# Side-chain changes in a minibinder against a DUF3006 protein

The target is a DUF3006 domain-containing protein from Chitinophaga.

Target sequence: MEQFTLDFDLDGKGYIVVVTPQTMPDGTIYNARLEDLDIRFLPAEDGSLLPVSTTGADPRLLNAIATRILERVNAKNRGKDMGSIP

Starting binder sequence: SPEIEEANRENYELVRRVTALRALQHERREAAGGGRPASPENLREEREMLLSLRKSLTAFVEKYKGDPEKFADALDFPQKNLRRVKRDLAAQ

Predicted structure:
């Protein structure tokens, strides 16, 4: 899965986050860059994403990013699973 | 892939410029909410950013649209924001 960009509003403020997936043998890590802030999201057993190295980041923003990463990944996987559309 | 890496670097530069535009637009909306009209300088700066971004976003899309399957992820943000920039310019 290639790099992608999230563009969303939270509390009336716009955020643009560049996400770089990094595939590992035991799961995919998602490296998110918001301006100069780098946030690493690790896969958890329950399918959620756990942020690490997040000094000073707003928990609501971290959750919004994690949610949108999963939505993007799930939408891409549904397209592959459909198989009826090349 | 060196071509995808280059597209990603160019995409990131556009992300930074759109982020700056969004910050200026947010300041304008906040001032309007407080009854303070946007200064002529801020309106001019916003228009200059929009015109510059329209040019750069157009050039990016033209550069990569020839292989949309390879560059689909890199094209997504610039295509959406080109439409937004065009809409914003038309509203001025």
């Amino acid at each position: 899965m290639e790099q992608f960009t999230l563009d969303f509003d939270l509390d009336g403020k716009g955020y643009i986050v560049v996400v770089t997936p990094q595939t590992m043998p035991d799961g995919t890590i998602y490296n998110a860059r918001l301006e100069d802030l780098d946030i690493r999201f690790l896969p958890a057993e329950d399918g959620s994403l756990l942020p690490v190295s997040t000094t000073g980041a707003d928990p609501r923003l971290l959750n919004a990013i994690a949610t949108r990463i999963l939505e993007r990944v799930n939408a891409k996987n549904r397209g592959k699973d459909m198989g009826s559309i090349p | 892939s060196p071509e995808i890496e280059e597209a990603n670097r160019e995409n990131y530069e556009l992300v930074r410029r759109v982020t700056a535009l969004r910050a200026l637009q947010h300041e304008r909306r906040e001032a309007a909410g407080g009854g303070r009209p946007a200064s002529p300088e801020n309106l001019r700066e916003e228009r200059e950013m929009l015109l510059s971004l329209r040019k750069s976003l157009t050039a990016f899309v033209e550069k990569y649209k020839g292989d949309p399957e390879k560059f689909a992820d890199a094209l997504d943000f610039p295509q959406k924001n080109l439409r937004r920039v065009k809409r914003d310019l038309a509203a001025q």

Every structure and binding outcome here is a computational prediction, not a measurement.

## Candidate 1: N8->A

Q: N8, in the binder's first helix, rests against target Q3. Would N8->A be preferred over the starting sequence, our initial working design?

A: No, the working design is predicted to bind better. The variant cannot be placed reliably on the target. Alanine may be too short to reach Q3.

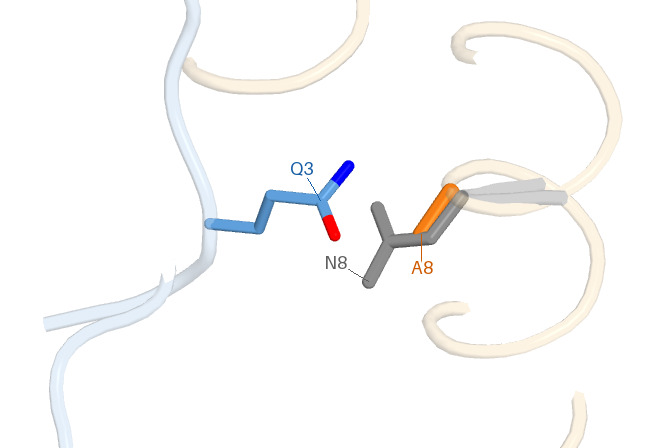
N8->A beside target Q3, with the old side chain in gray, the new one in orange and the target in blue. In every panel, a dashed line is a polar contact in that particular model; some don't hold up in repeat predictions, and the text doesn't count them.

## Candidate 2: Y12->H

Q: Binder Y12, in helix 1, lies against target V18 and R33. Does Y12->H compromise binding?

A: Yes, predicted binding is compromised, and no dependable bound arrangement emerges. Histidine perhaps gives up some of tyrosine's packing without offering the positive R33 a compensating attraction.

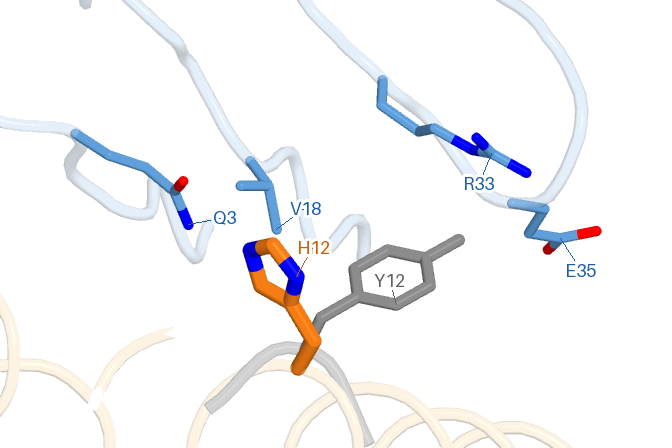
Y12->H with target Q3, V18, R33 and E35.

## Candidate 3: F77->L

Q: Binder F77, in helix 3, sits against target T5, D7 and I16. What does F77->L do to the interaction?

A: It greatly loosens the predicted interaction, leaving the binder's placement uncertain. Leucine is still hydrophobic, so this patch of strand probably needs the breadth and flatness of the phenyl ring.

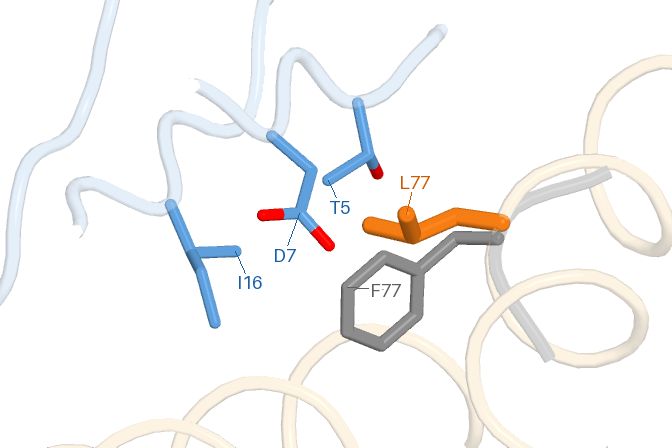
F77->L laid onto the earlier design's pose, with target T5, D7 and I16.

## Candidate 4: R84->Q

Q: Binder R84, in helix 3, forms a salt bridge with target D7. Is the R84->Q variant a stronger binder than the working design?

A: No, it is predicted to be weaker, and its contacts cannot be assigned with confidence. Glutamine is shorter and neutral, so losing a positive partner for D7 is the likely cost.

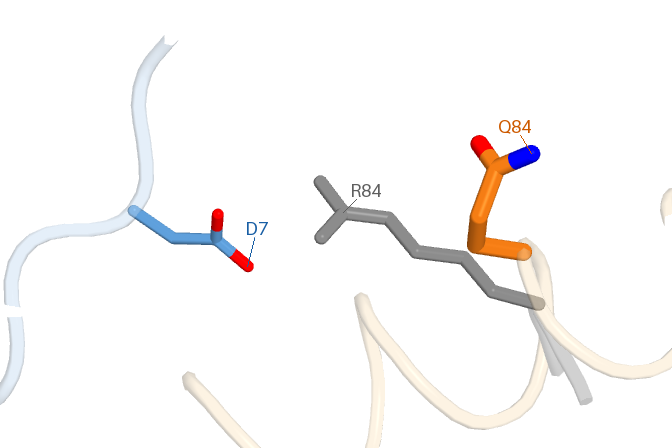
R84->Q beside target D7.

## Candidate 5: V18->H, T19->A and D73->N

Q: In helix 1, binder V18 touches target I16 and binder T19 touches target E35. In helix 3, binder D73 pairs with target K76. Would a variant with V18->H, T19->A and D73->N be preferred?

A: No, the working design is expected to bind far better. The variant has no well-defined docking position. Added polarity beside I16 and a lost charge beside K76 could both hurt, but the three changes cannot be judged separately.

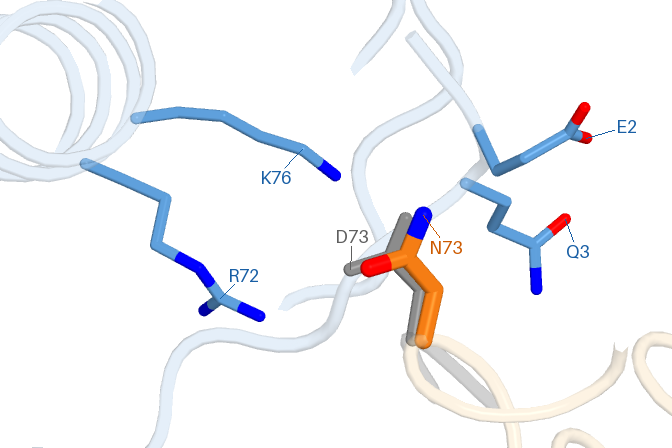
D73->N laid onto the earlier design's pose, with target E2, Q3, R72 and K76.

## Candidate 6: V18->Q

Q: Binder V18 makes a hydrophobic contact with target I16. Does V18->Q on its own compromise binding?

A: Yes, modelled binding suffers, and the complex is too uncertain to read. A polar amide is probably a poorer neighbor for isoleucine than valine's methyl groups are.

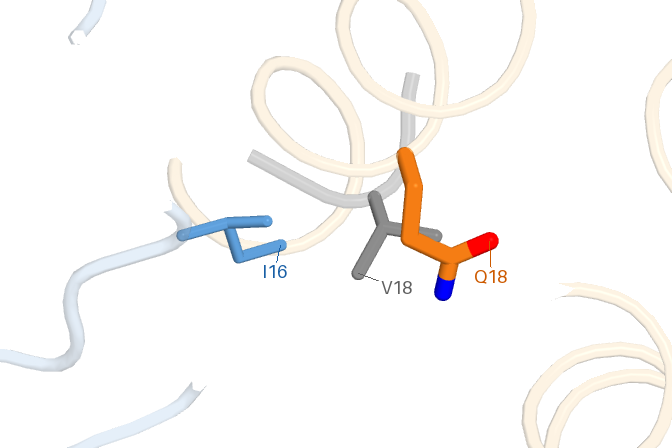
V18->Q beside target I16.

## Candidate 7: I4->Y, D76->R and F77->H

Q: Binder I4, in helix 1, touches target E2. In helix 3, binder D76 bridges to target R72, and binder F77 covers target T5, D7 and I16. What do I4->Y, D76->R and F77->H do together?

A: They loosen the computed interaction severely, and no trustworthy placement remains. Arginine may repel R72, and histidine is smaller and more polar than phenylalanine, though no one change can be singled out.

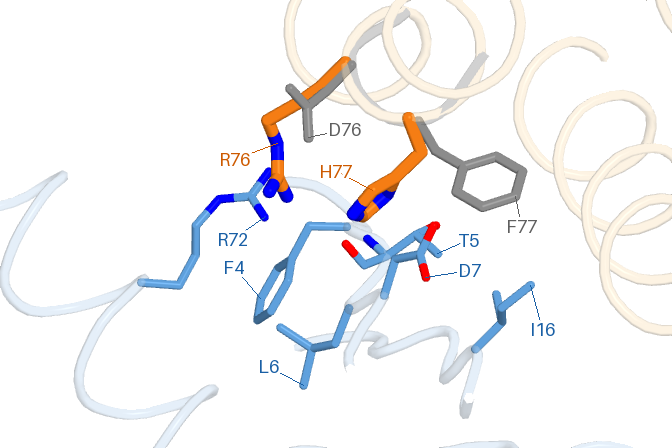
F77->H and D76->R laid onto the earlier design's pose, with target F4, T5, L6, D7, I16 and R72.

## Candidate 8: V15->T

Q: Binder V15, in helix 1, nestles against target I16 and V18. Is the V15->T variant a stronger binder?

A: No, it is predicted to be much weaker, with no settled position on the target. Threonine has nearly valine's shape but replaces a methyl with a hydroxyl, which suggests that this hydrophobic patch tolerates polarity badly.

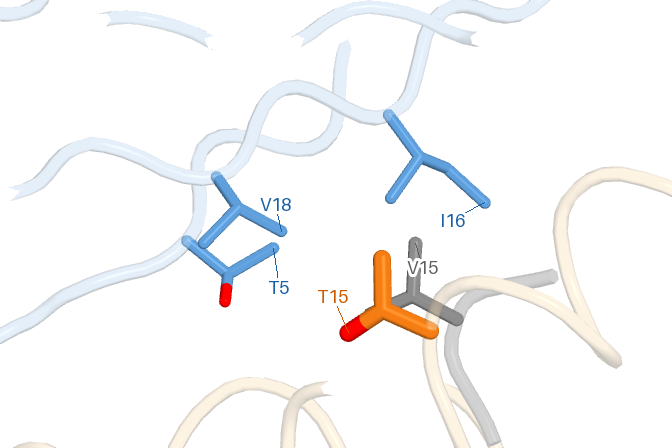
V15->T with target T5, I16 and V18.

## Candidate 9: N8->S

Q: The working design still has N8 against target Q3. Would N8->S be preferred for engaging the target?

A: No, the working design binds better in the prediction, and the variant's contacts are unresolved. Serine is polar, yet it loses as alanine does, so asparagine's reach or its amide may be what matters.

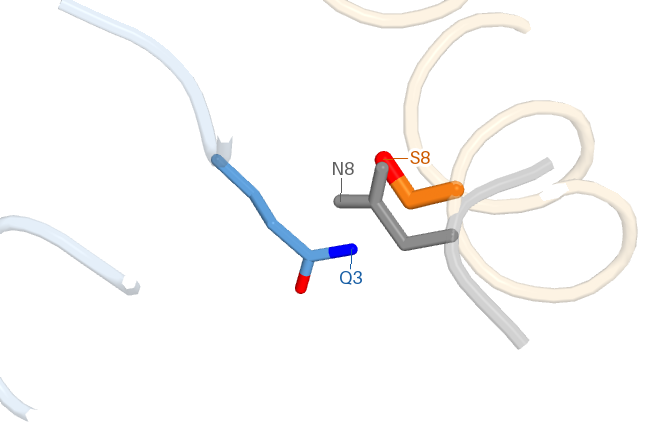
N8->S beside target Q3.

## Candidate 10: R22->H

Q: Binder R22, in helix 1, leans on target I16. Does R22->H compromise binding?

A: Yes, binding is predicted to weaken, and the variant finds no convincing fit. Arginine's long, flexible chain may lie along I16 in a way that a short, rigid ring cannot.

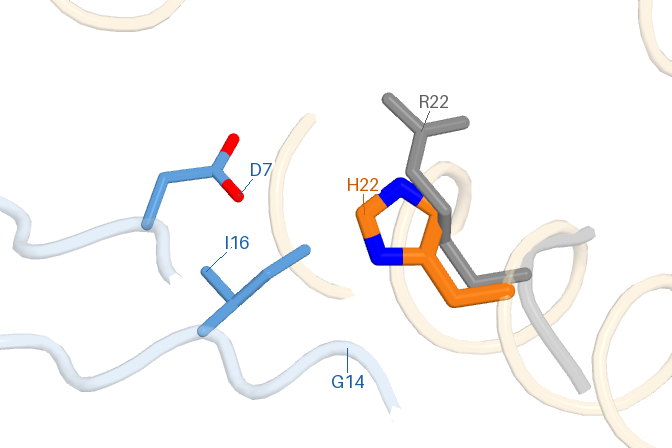
R22->H with target D7, G14 and I16.

## Candidate 11: N11->F

Q: Binder N11, in helix 1, only grazes target Q3 and T5. What does N11->F do to the interaction?

A: It loosens the modelled interaction and leaves the bound geometry in doubt. A bulky ring might crowd these polar neighbors, but the faint original contacts explain little.

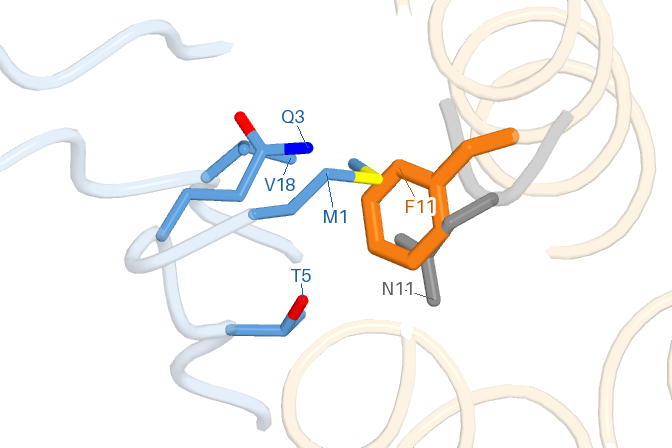
N11->F with target M1, Q3, T5 and V18.

## Candidate 12: T19->E

Q: Binder T19 rests against target E35. Is the T19->E variant a stronger binder than the working design?

A: No, the two are predicted to be about equivalent, and the change is not kept. Binder E19 touches target I16 instead. It may turn away from the like-charged E35, trading one modest contact for another.

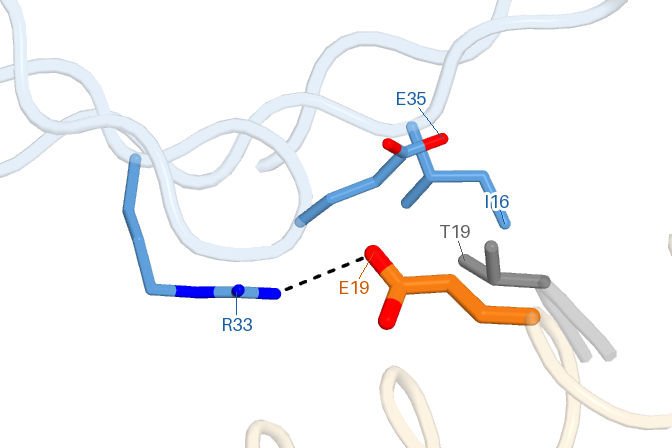
T19->E with target I16, R33 and E35.

## Candidate 13: I4->R, H26->S and R84->N

Q: Binder I4 touches target E2, binder H26 in helix 1 has no steady partner, and binder R84 bridges to target D7. Would a variant with I4->R, H26->S and R84->N be preferred?

A: No, predicted binding is about the same, so the working design stays. Binder R4 keeps the contact with E2 and adds a salt bridge to it, while S26 and N84 make no lasting contact. Binder K80 gains a salt bridge to D7 and a hydrogen bond to its backbone. These gains may offset the loss of R84, which is costly in candidate 4.

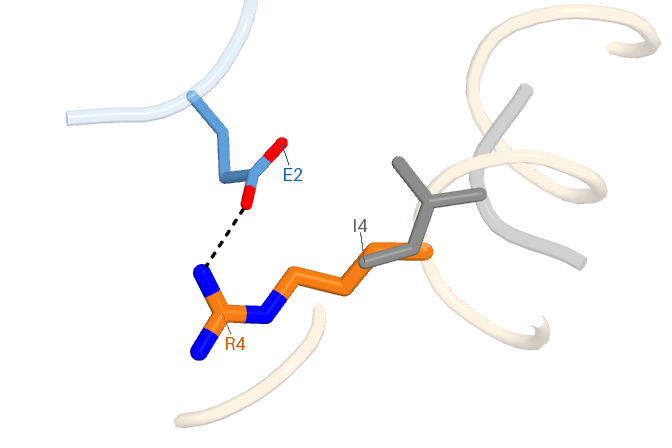
I4->R beside target E2.

## Candidate 14: N81->Q

Q: Binder N81, in helix 3, hydrogen-bonds to target D7. Does N81->Q compromise binding?

A: It doesn't; it strengthens predicted binding, and Q81 enters the working design. Glutamine also hydrogen-bonds to D7, so the contacts alone do not explain the gain. Its extra methylene may let the amide approach with less strain.

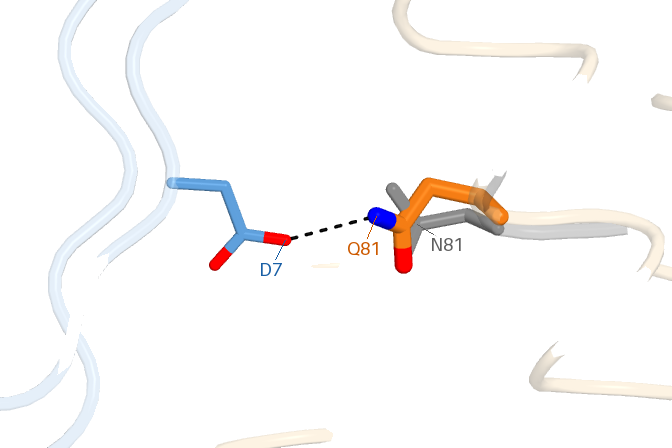
N81->Q beside target D7.

## Candidate 15: D73->V

Q: In the new working design, binder D73 forms salt bridges with target R72 and K76. What does D73->V do to the interaction?

A: It loosens the predicted interaction sharply and is discarded. The binder can no longer be positioned with confidence. Valine cannot pair with these basic residues on the target's helix, so the negative charge probably matters, consistent with the loss in the candidate containing D73->N.

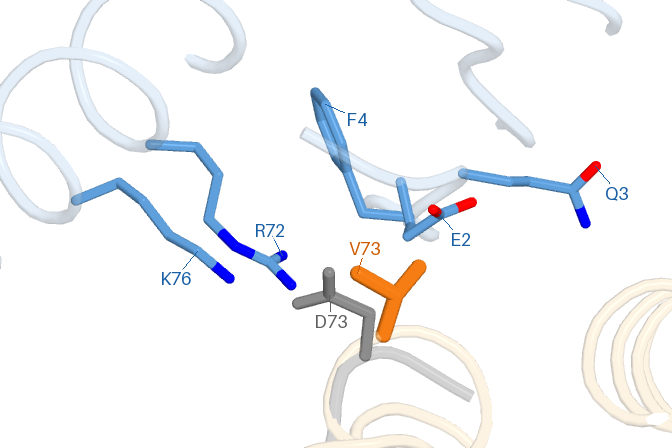
D73->V laid onto the earlier design's pose, with target E2, Q3, F4, R72 and K76.

## Candidate 16: Y12->D

Q: Binder Y12 still lies against target V18 and R33. Is the Y12->D variant a stronger binder than the working design?

A: Yes, it is computed to be stronger, and D12 is carried forward with Q81. Aspartate forms a salt bridge with R33 and a hydrogen bond to target Q3. These seem to outweigh the lost ring, and histidine's lack of a negative charge could explain why Y12->H fares differently.

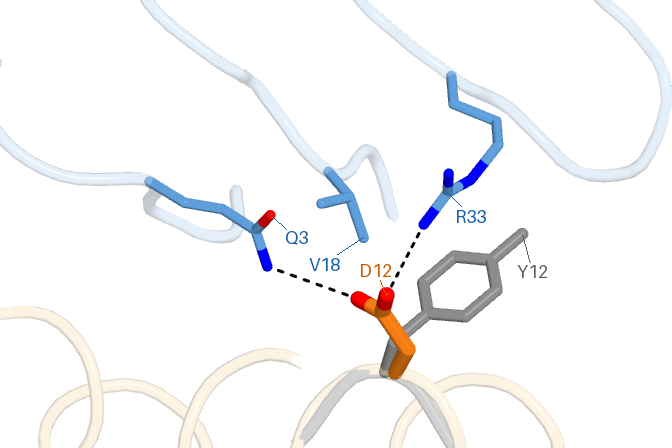
Y12->D with target Q3, V18 and R33.

## Candidate 17: V18->L, D76->E and K86->E

Q: Binder V18 touches target I16, binder D76 pairs with target R72, and binder K86 in helix 3 has no regular target contact. Would a variant with V18->L, D76->E and K86->E be preferred?

A: Yes, it is predicted to bind better, and all three changes are kept. Binder L18 only brushes I16, E76 retains the bridge to R72, and E86 has no steady partner.

Elsewhere, binder T19 gains contact with target E35, and binder H26 meets target K13 and hydrogen-bonds to the backbone of target G12. Binder I4 loses target E2, and binder D12 loses its bond to target Q3. Helix 1 may be settling toward its far end, but no single change can take the credit.

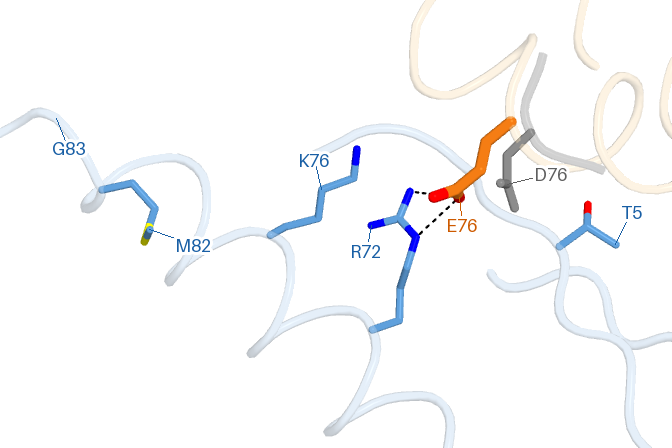
D76->E with target T5, R72, K76, M82 and G83.

## The final design

Candidate 17 is the best overall, carrying Y12->D, V18->L, D76->E, N81->Q and K86->E. It is predicted to bind far better than the start, and its interface is modelled with confidence.

Final sequence: SPEIEEANRENDELVRRLTALRALQHERREAAGGGRPASPENLREEREMLLSLRKSLTAFVEKYKGDPEKFADALEFPQKQLRRVERDLAAQ

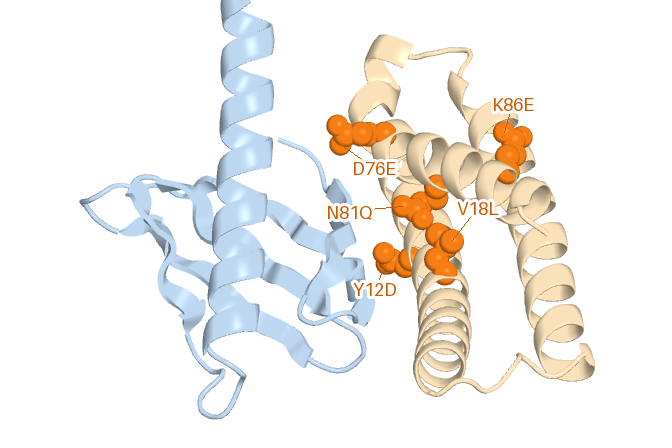
The final complex, with the target in pale blue, the binder in pale orange and the side chains that differ from the start as orange spheres.

## What this target wants from a binder

The predictions favor a hydrophobic center on the target's strands, with binder V15 against target I16 and V18, and binder F77 across target T5, D7 and I16. Even threonine at 15 or leucine at 77 carries a large predicted cost. Nearby, binder position 18 appears to suit valine or leucine over polar residues, and position 22 favors arginine over histidine.

Around this center, they favor complementary charges. Acidic side chains at binder positions 73 and 76 meet target R72 and K76, and every candidate that removes either charge fares far worse, though only position 73 is tested that way alone. Target D7 is met by binder K80, Q81 and R84. Glutamine is favored over asparagine at 81, and losing R84 is tolerated only in a candidate that gains other salt bridges. Aspartate is favored at binder position 12, although its bridge to target R33 is not among the final model's main contacts.

Along helix 1, the favored design keeps polar contacts: binder N8 with target Q3, N11 with target T5, T19 with target E35, and H26 with target G12 and K13. Position 19 also accepts glutamate. The predictions argue against shortening binder N8 or putting a bulky ring at 11, and most strongly against adding polarity at 15, removing the ring at 77 or replacing the acid at 73.